How does a protein grip a surface where greasy side chains sit right beside charged ones? The target here, a bacterial zinc-ribbon domain-containing protein (possibly just one domain of it), poses that problem. Its strands mix phenylalanines and leucines with arginines and a glutamate, so a binder has to cover the hydrophobic groups while leaving each charge either water or a partner.

The target sequence is: MRTPAGTECRHYYEDFNRGRQTQECRLIKANTRSLPWTPPLCAKCRVPDVLRANGSPHLRLELTVRKRFGLFTALELTGYCGRHGRPVPDLMRGCEACAAED

The binder is a nanobody, and its starting sequence is: EVQLVESGGGLVQPGRSLTLSCAASGFTFSPSAMGWYRQAPGKQRELVAAIRDGRTYYADSVKGRFTISRDNAKNSIYLQMNSLRPEDTALYYCAAAVYEGDKLKDYWGQGTQVTVSS

Here is the predicted structure of the unmutated complex.
Amino acid sequence: MRTPAGTECRHYYEDFNRGRQTQECRLIKANTRSLPWTPPLCAKCRVPDVLRANGSPHLRLELTVRKRFGLFTALELTGYCGRHGRPVPDLMRGCEACAAED
Amino acid sequence: EVQLVESGGGLVQPGRSLTLSCAASGFTFSPSAMGWYRQAPGKQRELVAAIRDGRTYYADSVKGRFTISRDNAKNSIYLQMNSLRPEDTALYYCAAAVYEGDKLKDYWGQGTQVTVSS
């Protein structure tokens, strides 16, 4: 769905039907180690760019809200290859082991 | 190489002023936020002041006396410390948070000593 920041993201979900008032990022909702998501965080989120550049069905993303310097919230994004069980240090390029098998 | 270099510390009398400077170099991307921490002997390190995009934060113990500012052209931050008190005596550290890829990484300077004594 289109995020509050105006970008398309498949992990953004909103539901205002039948009296519901839900806005969520499903990546952050699934991450119990994260601080709560808020809509303005999508403005600087790199997830849409990563998904556009790296379409692997094995990519598993973890998005975390962190606080820095007592006041500022920021996003951290990490990734993991579900096929090879390895971290993906360059999310835009993807898993090196997957690329080598192609 | 990423470096944060503090300067401007020293010995001053109570009620006087000092200005601390922190010069940042070697970053591929500008830090998302910068700030000042201090640690007195036998105490935990504490955030004193921070700045991001013109927004500032101050610890309650320094509000109204200290002012943080940033000069993006010089890639530097400053801490103006007025009405200094003996309890402000500490080692003052510059800190920066920088995105390296998609993760935030913290960088620290070596510190500059501020001693407020008669």

Nothing here is measured in a lab: the structures and the effects on binding are all computed predictions. Residues are numbered sequentially along each chain, not by an antibody scheme.

In the starting model, the target's loop residue F69 is surrounded by the binder's A33, Y37, L47, A50, A95 and A97. The binder's second recognition loop, CDR2, meets the target's L71 and F72. Its third, CDR3, runs along the target strand from L75 to T78, with binder D102 and D106 forming salt bridges to target R46 and R68, respectively. In each round a script mutates the best design so far, and the mutations are carried forward only if the variant ranks higher.

What does I51F do in CDR2? The variant comes out far behind the starting design in the prediction. The binder's I51 only grazes the target's F72, and with phenylalanine there the complex cannot be modelled reliably. So slight a contact does not explain so large a loss, though the ring may disturb the nanobody's own packing.

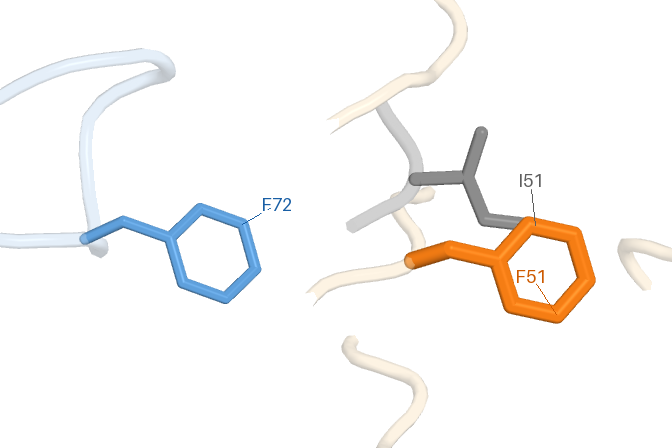
I51F is shown near target F72, with the old side chain in gray, the new one in orange and the target's residues in blue. Here and below, any dashes link polar atoms that lie close in one sampled model; the text goes by what most predictions agree on, which may be fewer bonds.

How does L104Y fare in CDR3? It also ranks far lower. The binder's L104 rests against target R68, and its backbone forms a hydrogen bond with target E76. The tyrosine variant gives no trustworthy binding geometry, so there are no new contacts to compare.

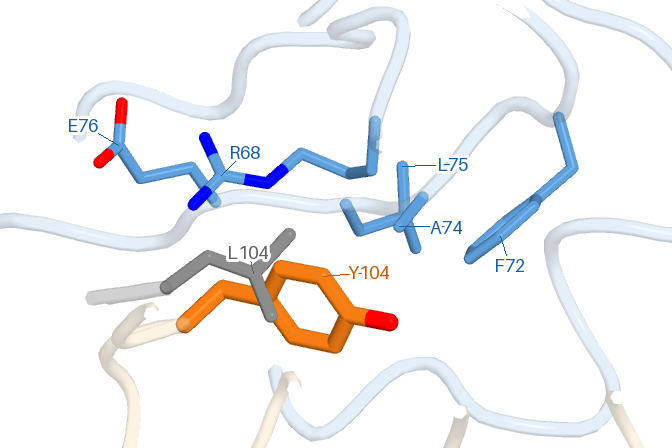
L104Y is shown with target R68, A74 and E76.

What if the same mutation comes as part of Y99D/L104Y? The pair ranks about level with the start and is not kept. The binder's Y99 lies against target L75 and hydrogen bonds to its backbone, whereas D99 finds no lasting partner. Y104 only brushes target R68, and binder D102 and K103 lose their hold on target L77 and T78. These losses do not explain why the pair does so much better than L104Y alone.

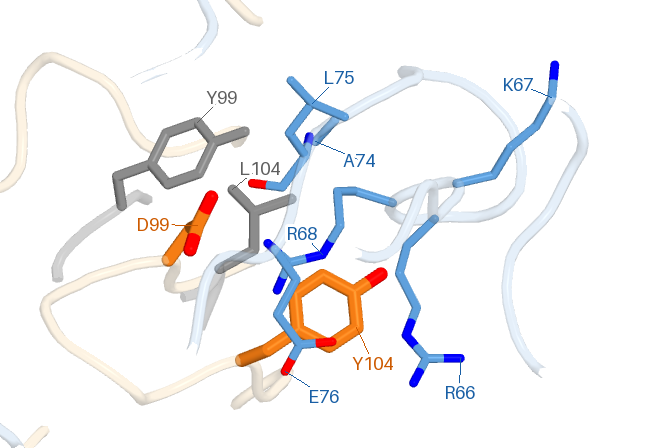
Y99D/L104Y is shown with target R68, L75 and E76.

What happens when D102Y replaces a charge with an aromatic ring? The design is predicted to bind more tightly and becomes the best design so far. The binder's aspartate touches target R46 and L77 and forms a salt bridge with the arginine. Tyrosine gives up that bridge but keeps both contacts and the backbone hydrogen bond to L77, while reaching target V50 in a helix and L91 in a loop. Next door, binder K103 gains contact with target E76. Covering this hydrophobic patch seems to be worth more than the ion pair, which has to compete with water.

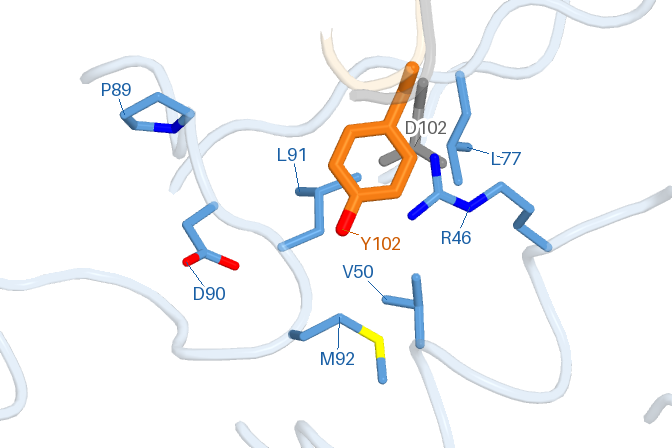
D102Y is shown with target R46, V50, L77 and L91.

With Y102 carried forward, does A96L make a difference? The prediction hardly moves, and alanine stays. Either residue at this CDR3 position only skims target F69, which suggests that the extra carbons point away from the interface.

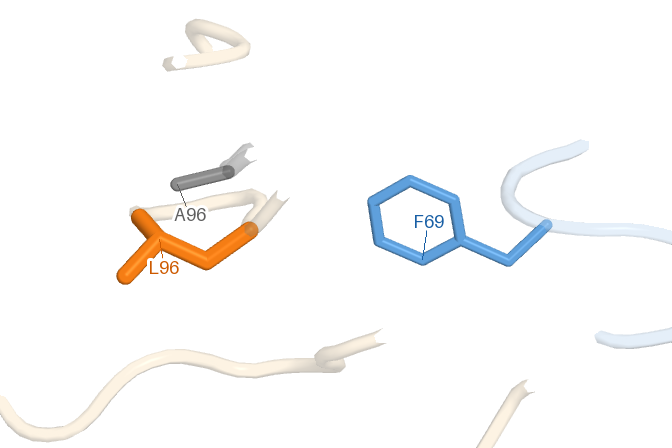
A96L is shown with target F69.

How about A50Q, in CDR2? This variant ranks lower. The binder's A50 touches both F69 and F72 of the target, while glutamine keeps only F72. Binder Y37 gains a hydrogen bond to the F69 backbone, but binder L47 loses contact with F69, and K103 with target T78. A long polar side chain probably fits poorly where a methyl group sits beside two rings.

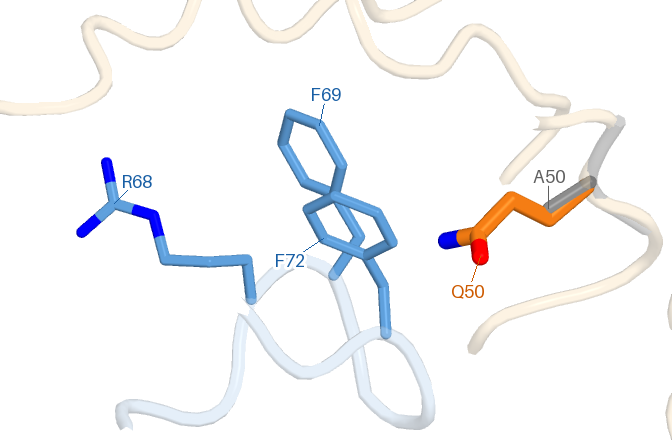
A50Q is shown with target F69 and F72, with the old binder laid onto the new pose.

What comes of removing a CDR2 charge with D53Q? Predicted binding is about the same, so the mutation is set aside. The binder's D53 forms a salt bridge with target K44, and glutamine makes no stable contact. Binder R55 settles against target F72, while R52 loses its hydrogen bond to target T73 and K103 its contact with target E76. The salt bridge appears to be dispensable, as exposed ion pairs often are.

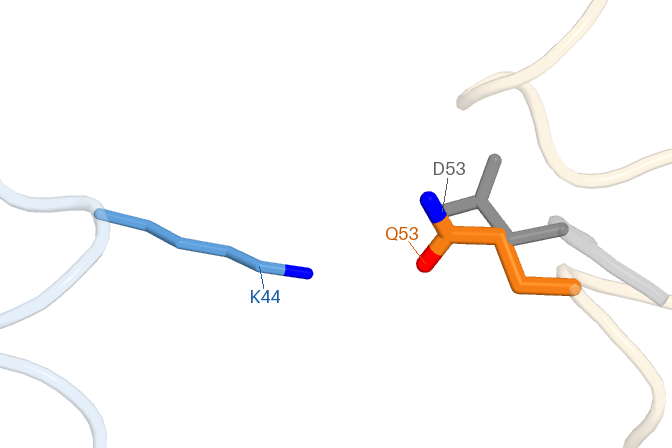
D53Q is shown with target K44.

Where does K103P land? It falls far behind in the prediction. The binder's K103 lies along target E76 and T78, and the proline variant yields no dependable model of the complex. Both neighbors, Y102 and L104, use their backbones to hydrogen bond with the target strand, so proline's constrained ring may distort a stretch that needs to stay aligned.

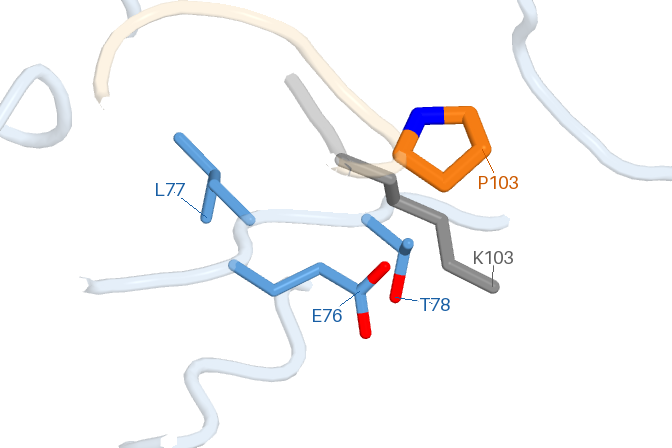
K103P is shown with target E76, L77 and T78.

What is the effect of A97L/Y102D? The design is predicted to bind much more weakly, and its placement on the target is uncertain. One mutation enlarges the binder's A97, which touches target F69, and the other removes the ring that reaches target V50 and L91. Aspartate has already ranked below tyrosine at 102, but this round cannot divide the loss between the two changes.

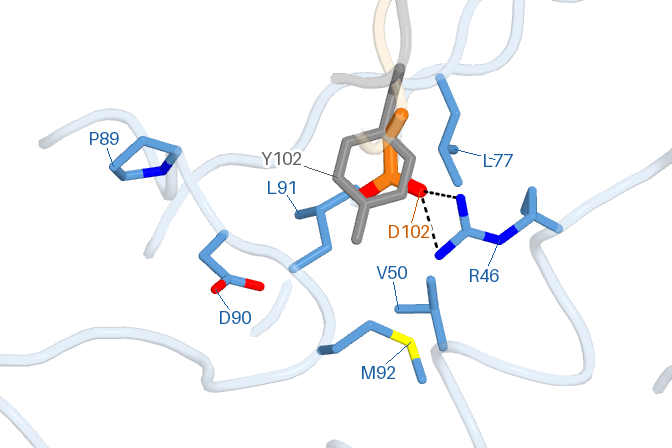
Y102D is shown with target R46, V50, L77 and L91.

How does L104Y behave now that Y102 is present? It ranks lower than the best design so far. The tyrosine lies against target R68 and A74, but the backbone hydrogen bond from position 104 to target E76 is gone. So are binder Y99's bond to target L75 and K103's contact with target T78. Gains between binder A33 and target F72, and between Y102 and the backbone of target M92, apparently do not compensate. The larger ring may shift CDR3 along the strand, which would also fit the strand contacts lost with Y99D/L104Y.

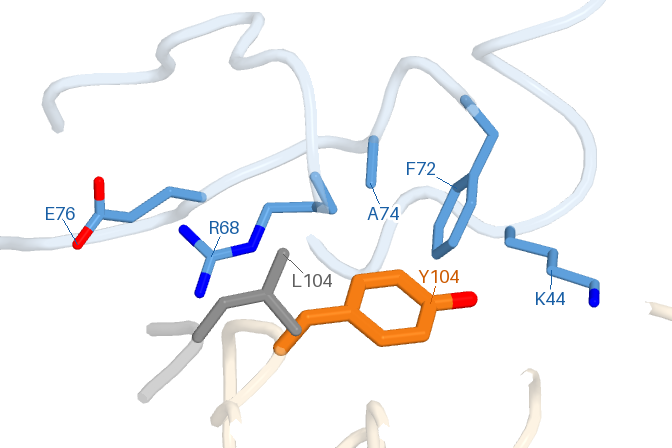
L104Y is shown with target R68, F72, A74 and E76.

What does a hydrophobic replacement, A50I, do in CDR2? It comes out behind in the prediction. Isoleucine keeps target F69 but trades F72 for L71, and binder L104 gains contact with target A74. As with glutamine, binder Y37 picks up a hydrogen bond to the F69 backbone while L47 loses touch with that residue. When polar and nonpolar replacements cause a similar rearrangement, size is the likely trouble.

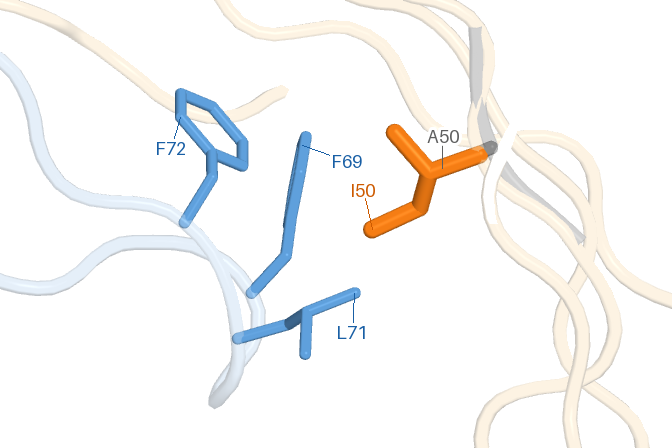
A50I is shown with target F69, L71 and F72, with the old binder superimposed on the new pose.

What follows from putting an acid into CDR3 with Y99E? Binding is predicted to be weaker. The binder's tyrosine hydrogen bonds to the backbone of target L75, whereas glutamate forms a salt bridge with target R46. Binder A33 and L104 also gain contacts with target F72 and A74, respectively. The new ion pair may not repay the loss of the tyrosine and the cost of stripping water from a carboxylate.

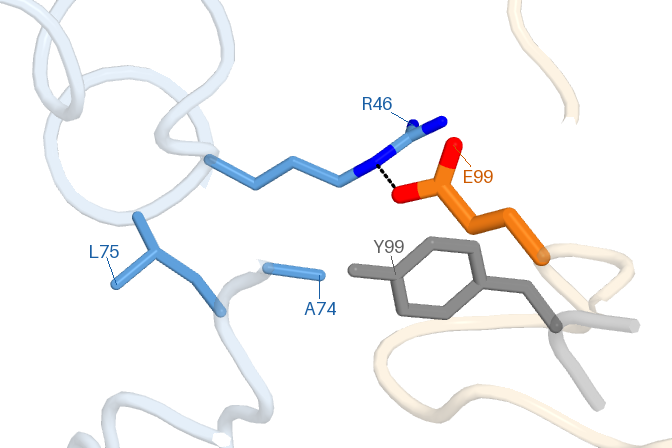
Y99E is shown with target R46, A74 and L75.

How does K103N compare? It ranks lower. The binder's lysine spans target E76 and T78, but the shorter asparagine reaches only E76, and the backbone hydrogen bond from binder L104 to E76 disappears. Lysine's length, and perhaps its positive charge near the glutamate, seems to help seat this part of CDR3.

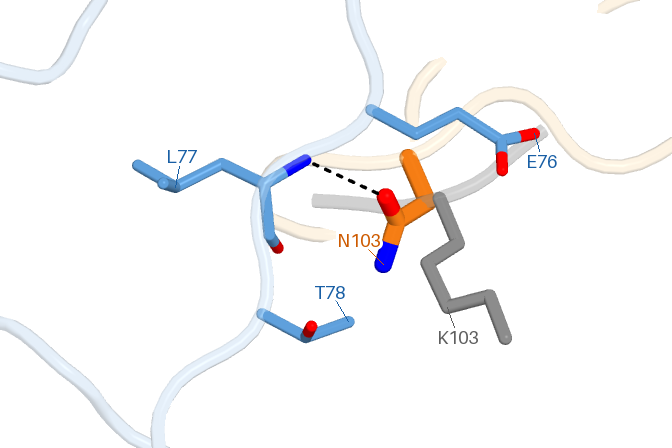
K103N is shown beside target E76, L77 and T78.

What happens when G35F adds a ring in CDR1? The variant comes out behind in the prediction. The binder's glycine has only a glancing contact with target F69, while phenylalanine presses against both F69 and F72. However, binder A33 switches from F69 to F72, and A50 loses F69 too. The room left by glycine may be part of the pocket that receives the target's ring.

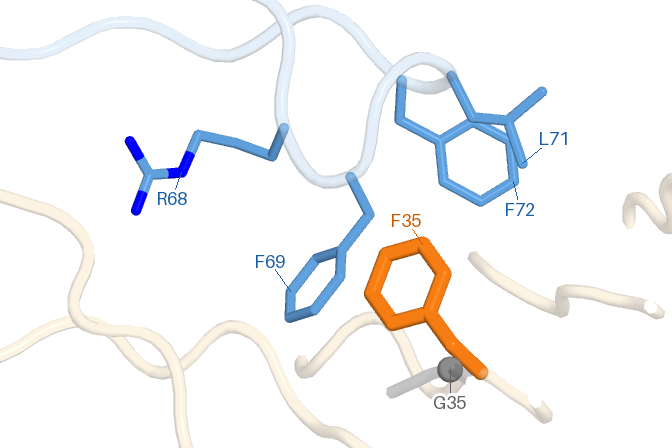
G35F is shown with target F69, L71 and F72.

What about removing two CDR3 charges with K103I/D106Q? The pair is predicted to bind more weakly. Isoleucine keeps target E76 but loses T78, and glutamine gives up the salt bridge to target R68, merely grazing F69. Binder A50 also parts from target F69 and F72, while A33 gains F72. Neither mutation is tried alone, so either or both could be responsible.

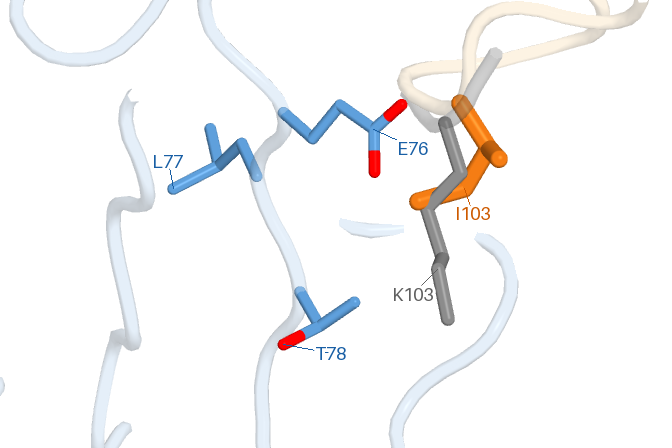
K103I is shown with target E76, L77 and T78.

Where does A97V rank? It comes out ahead in the prediction and joins Y102 in the best design so far. Valine keeps the alanine's contact with target F69 and adds one with R68. Nearby, binder L104 now also lies against target R66, A74 and E76. The two extra methyl groups plausibly fill a small gap and let CDR3 settle more closely onto the strands.

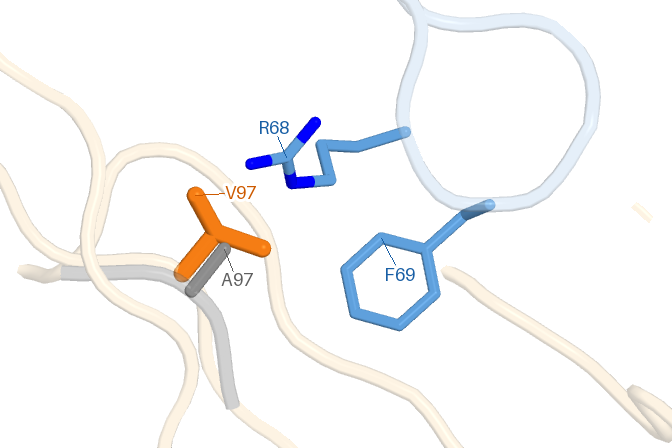
A97V is shown with target R68 and F69.

What does one more carbon do, in V97L? The design ranks far lower, so valine stays. Leucine still touches target R68 and F69, but binder L104 loses target R66, and D106 no longer nestles against R68. Those changes look modest for so large a drop. Leucine's longer reach and different branching may crowd the site, which would also fit the poor showing of A97L/Y102D.

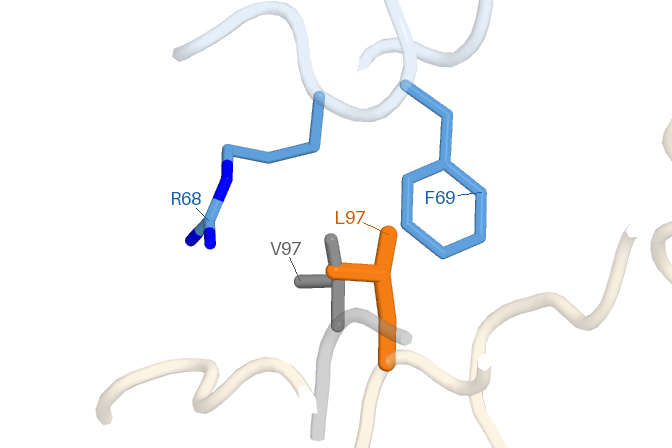
V97L is shown with target R68 and F69.

How much changes when R52G removes a CDR2 side chain? The ranking is essentially unchanged, and arginine is retained. The binder's R52 leans on target F72 and hydrogen bonds to the backbone of T73, while glycine scarcely reaches F72. Target R68 changes partners, leaving binder D106 for S32 and A33, and binder L104 loses target A74. The new contacts may offset the lost ones, so a tie need not mean that R52 does nothing.

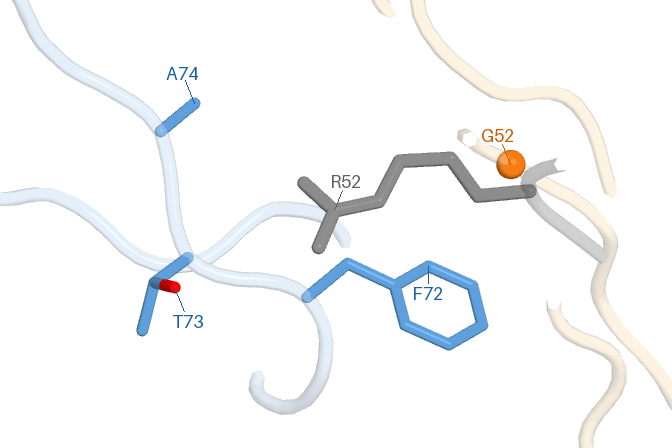
R52G is shown with target F72, T73 and A74.

What do two isoleucines, S32I/R55I, do in CDR1 and CDR2? The variant is predicted to bind more tightly, and both mutations are kept. The binder's S32 has no persistent target contact, and I32 only brushes target A74. R55 lightly touches target L71 and F72, and I55 makes no steady contact. These contacts do not explain the gain, and neither mutation can be credited separately.

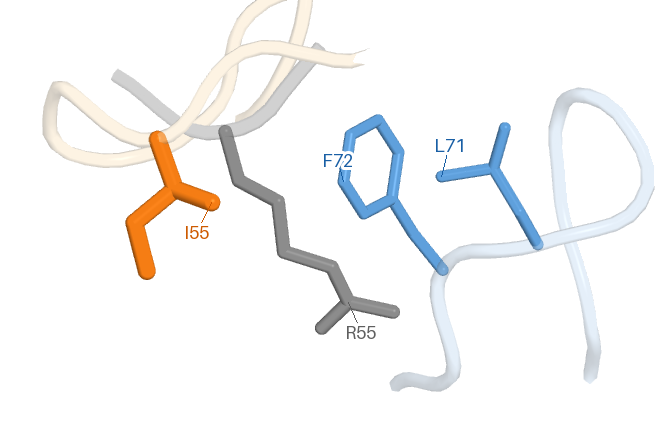
R55I is shown with target L71 and F72.

The best design overall carries S32I/R55I/A97V/D102Y. It ranks far higher than the start, and its interface is predicted with confidence.

Its sequence is: EVQLVESGGGLVQPGRSLTLSCAASGFTFSPIAMGWYRQAPGKQRELVAAIRDGITYYADSVKGRFTISRDNAKNSIYLQMNSLRPEDTALYYCAAVVYEGYKLKDYWGQGTQVTVSS

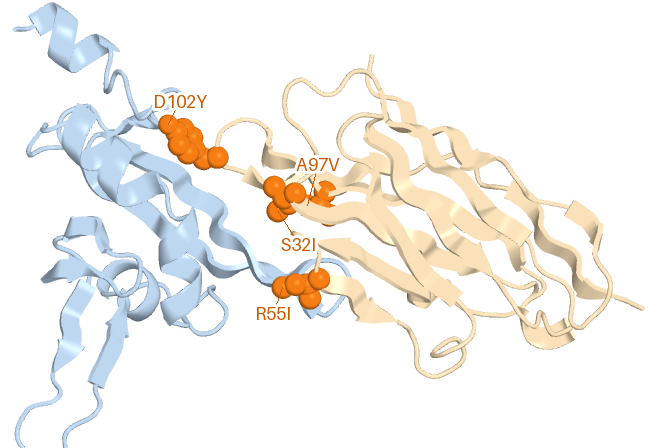
The whole final complex is shown with the target in pale blue, the binder in pale orange and the side chains at S32I, R55I, A97V and D102Y as orange spheres.

So what does this target want from a binder? The predictions favor a hydrophobic pocket with room for the target's F69, lined by binder A33, Y37, L47, A50, A95 and V97, with Y57 and R52 covering the target's neighboring L71 and F72. Binder positions 35 and 50 do best small, as glycine and alanine. At 97, valine ranks above both alanine and leucine.

Along the target strand from L75 to T78, the predictions favor a CDR3 that keeps its hydrogen bonds and lays suitably shaped side chains over the surface. That means tyrosine at binder position 99 for target L75, tyrosine at 102 for the patch formed by target R46, V50, L77 and L91, a long lysine at 103 across target E76 and T78, and leucine at 104 against target R68. Isoleucines at binder positions 32 and 55 are favored as a pair, for reasons that remain unclear.

Salt bridges are a less dependable guide. The best design pairs binder D53 with target K44 and D106 with R68, yet each bridge is absent from a variant that ranks level, and acids that pair with target R46 from binder position 99 or 102 rank below tyrosine. The predictions argue against trading those tyrosines for charge, adding bulk at 35, 50, 51 or 104, placing leucine at 97, or putting proline or a shorter side chain at 103.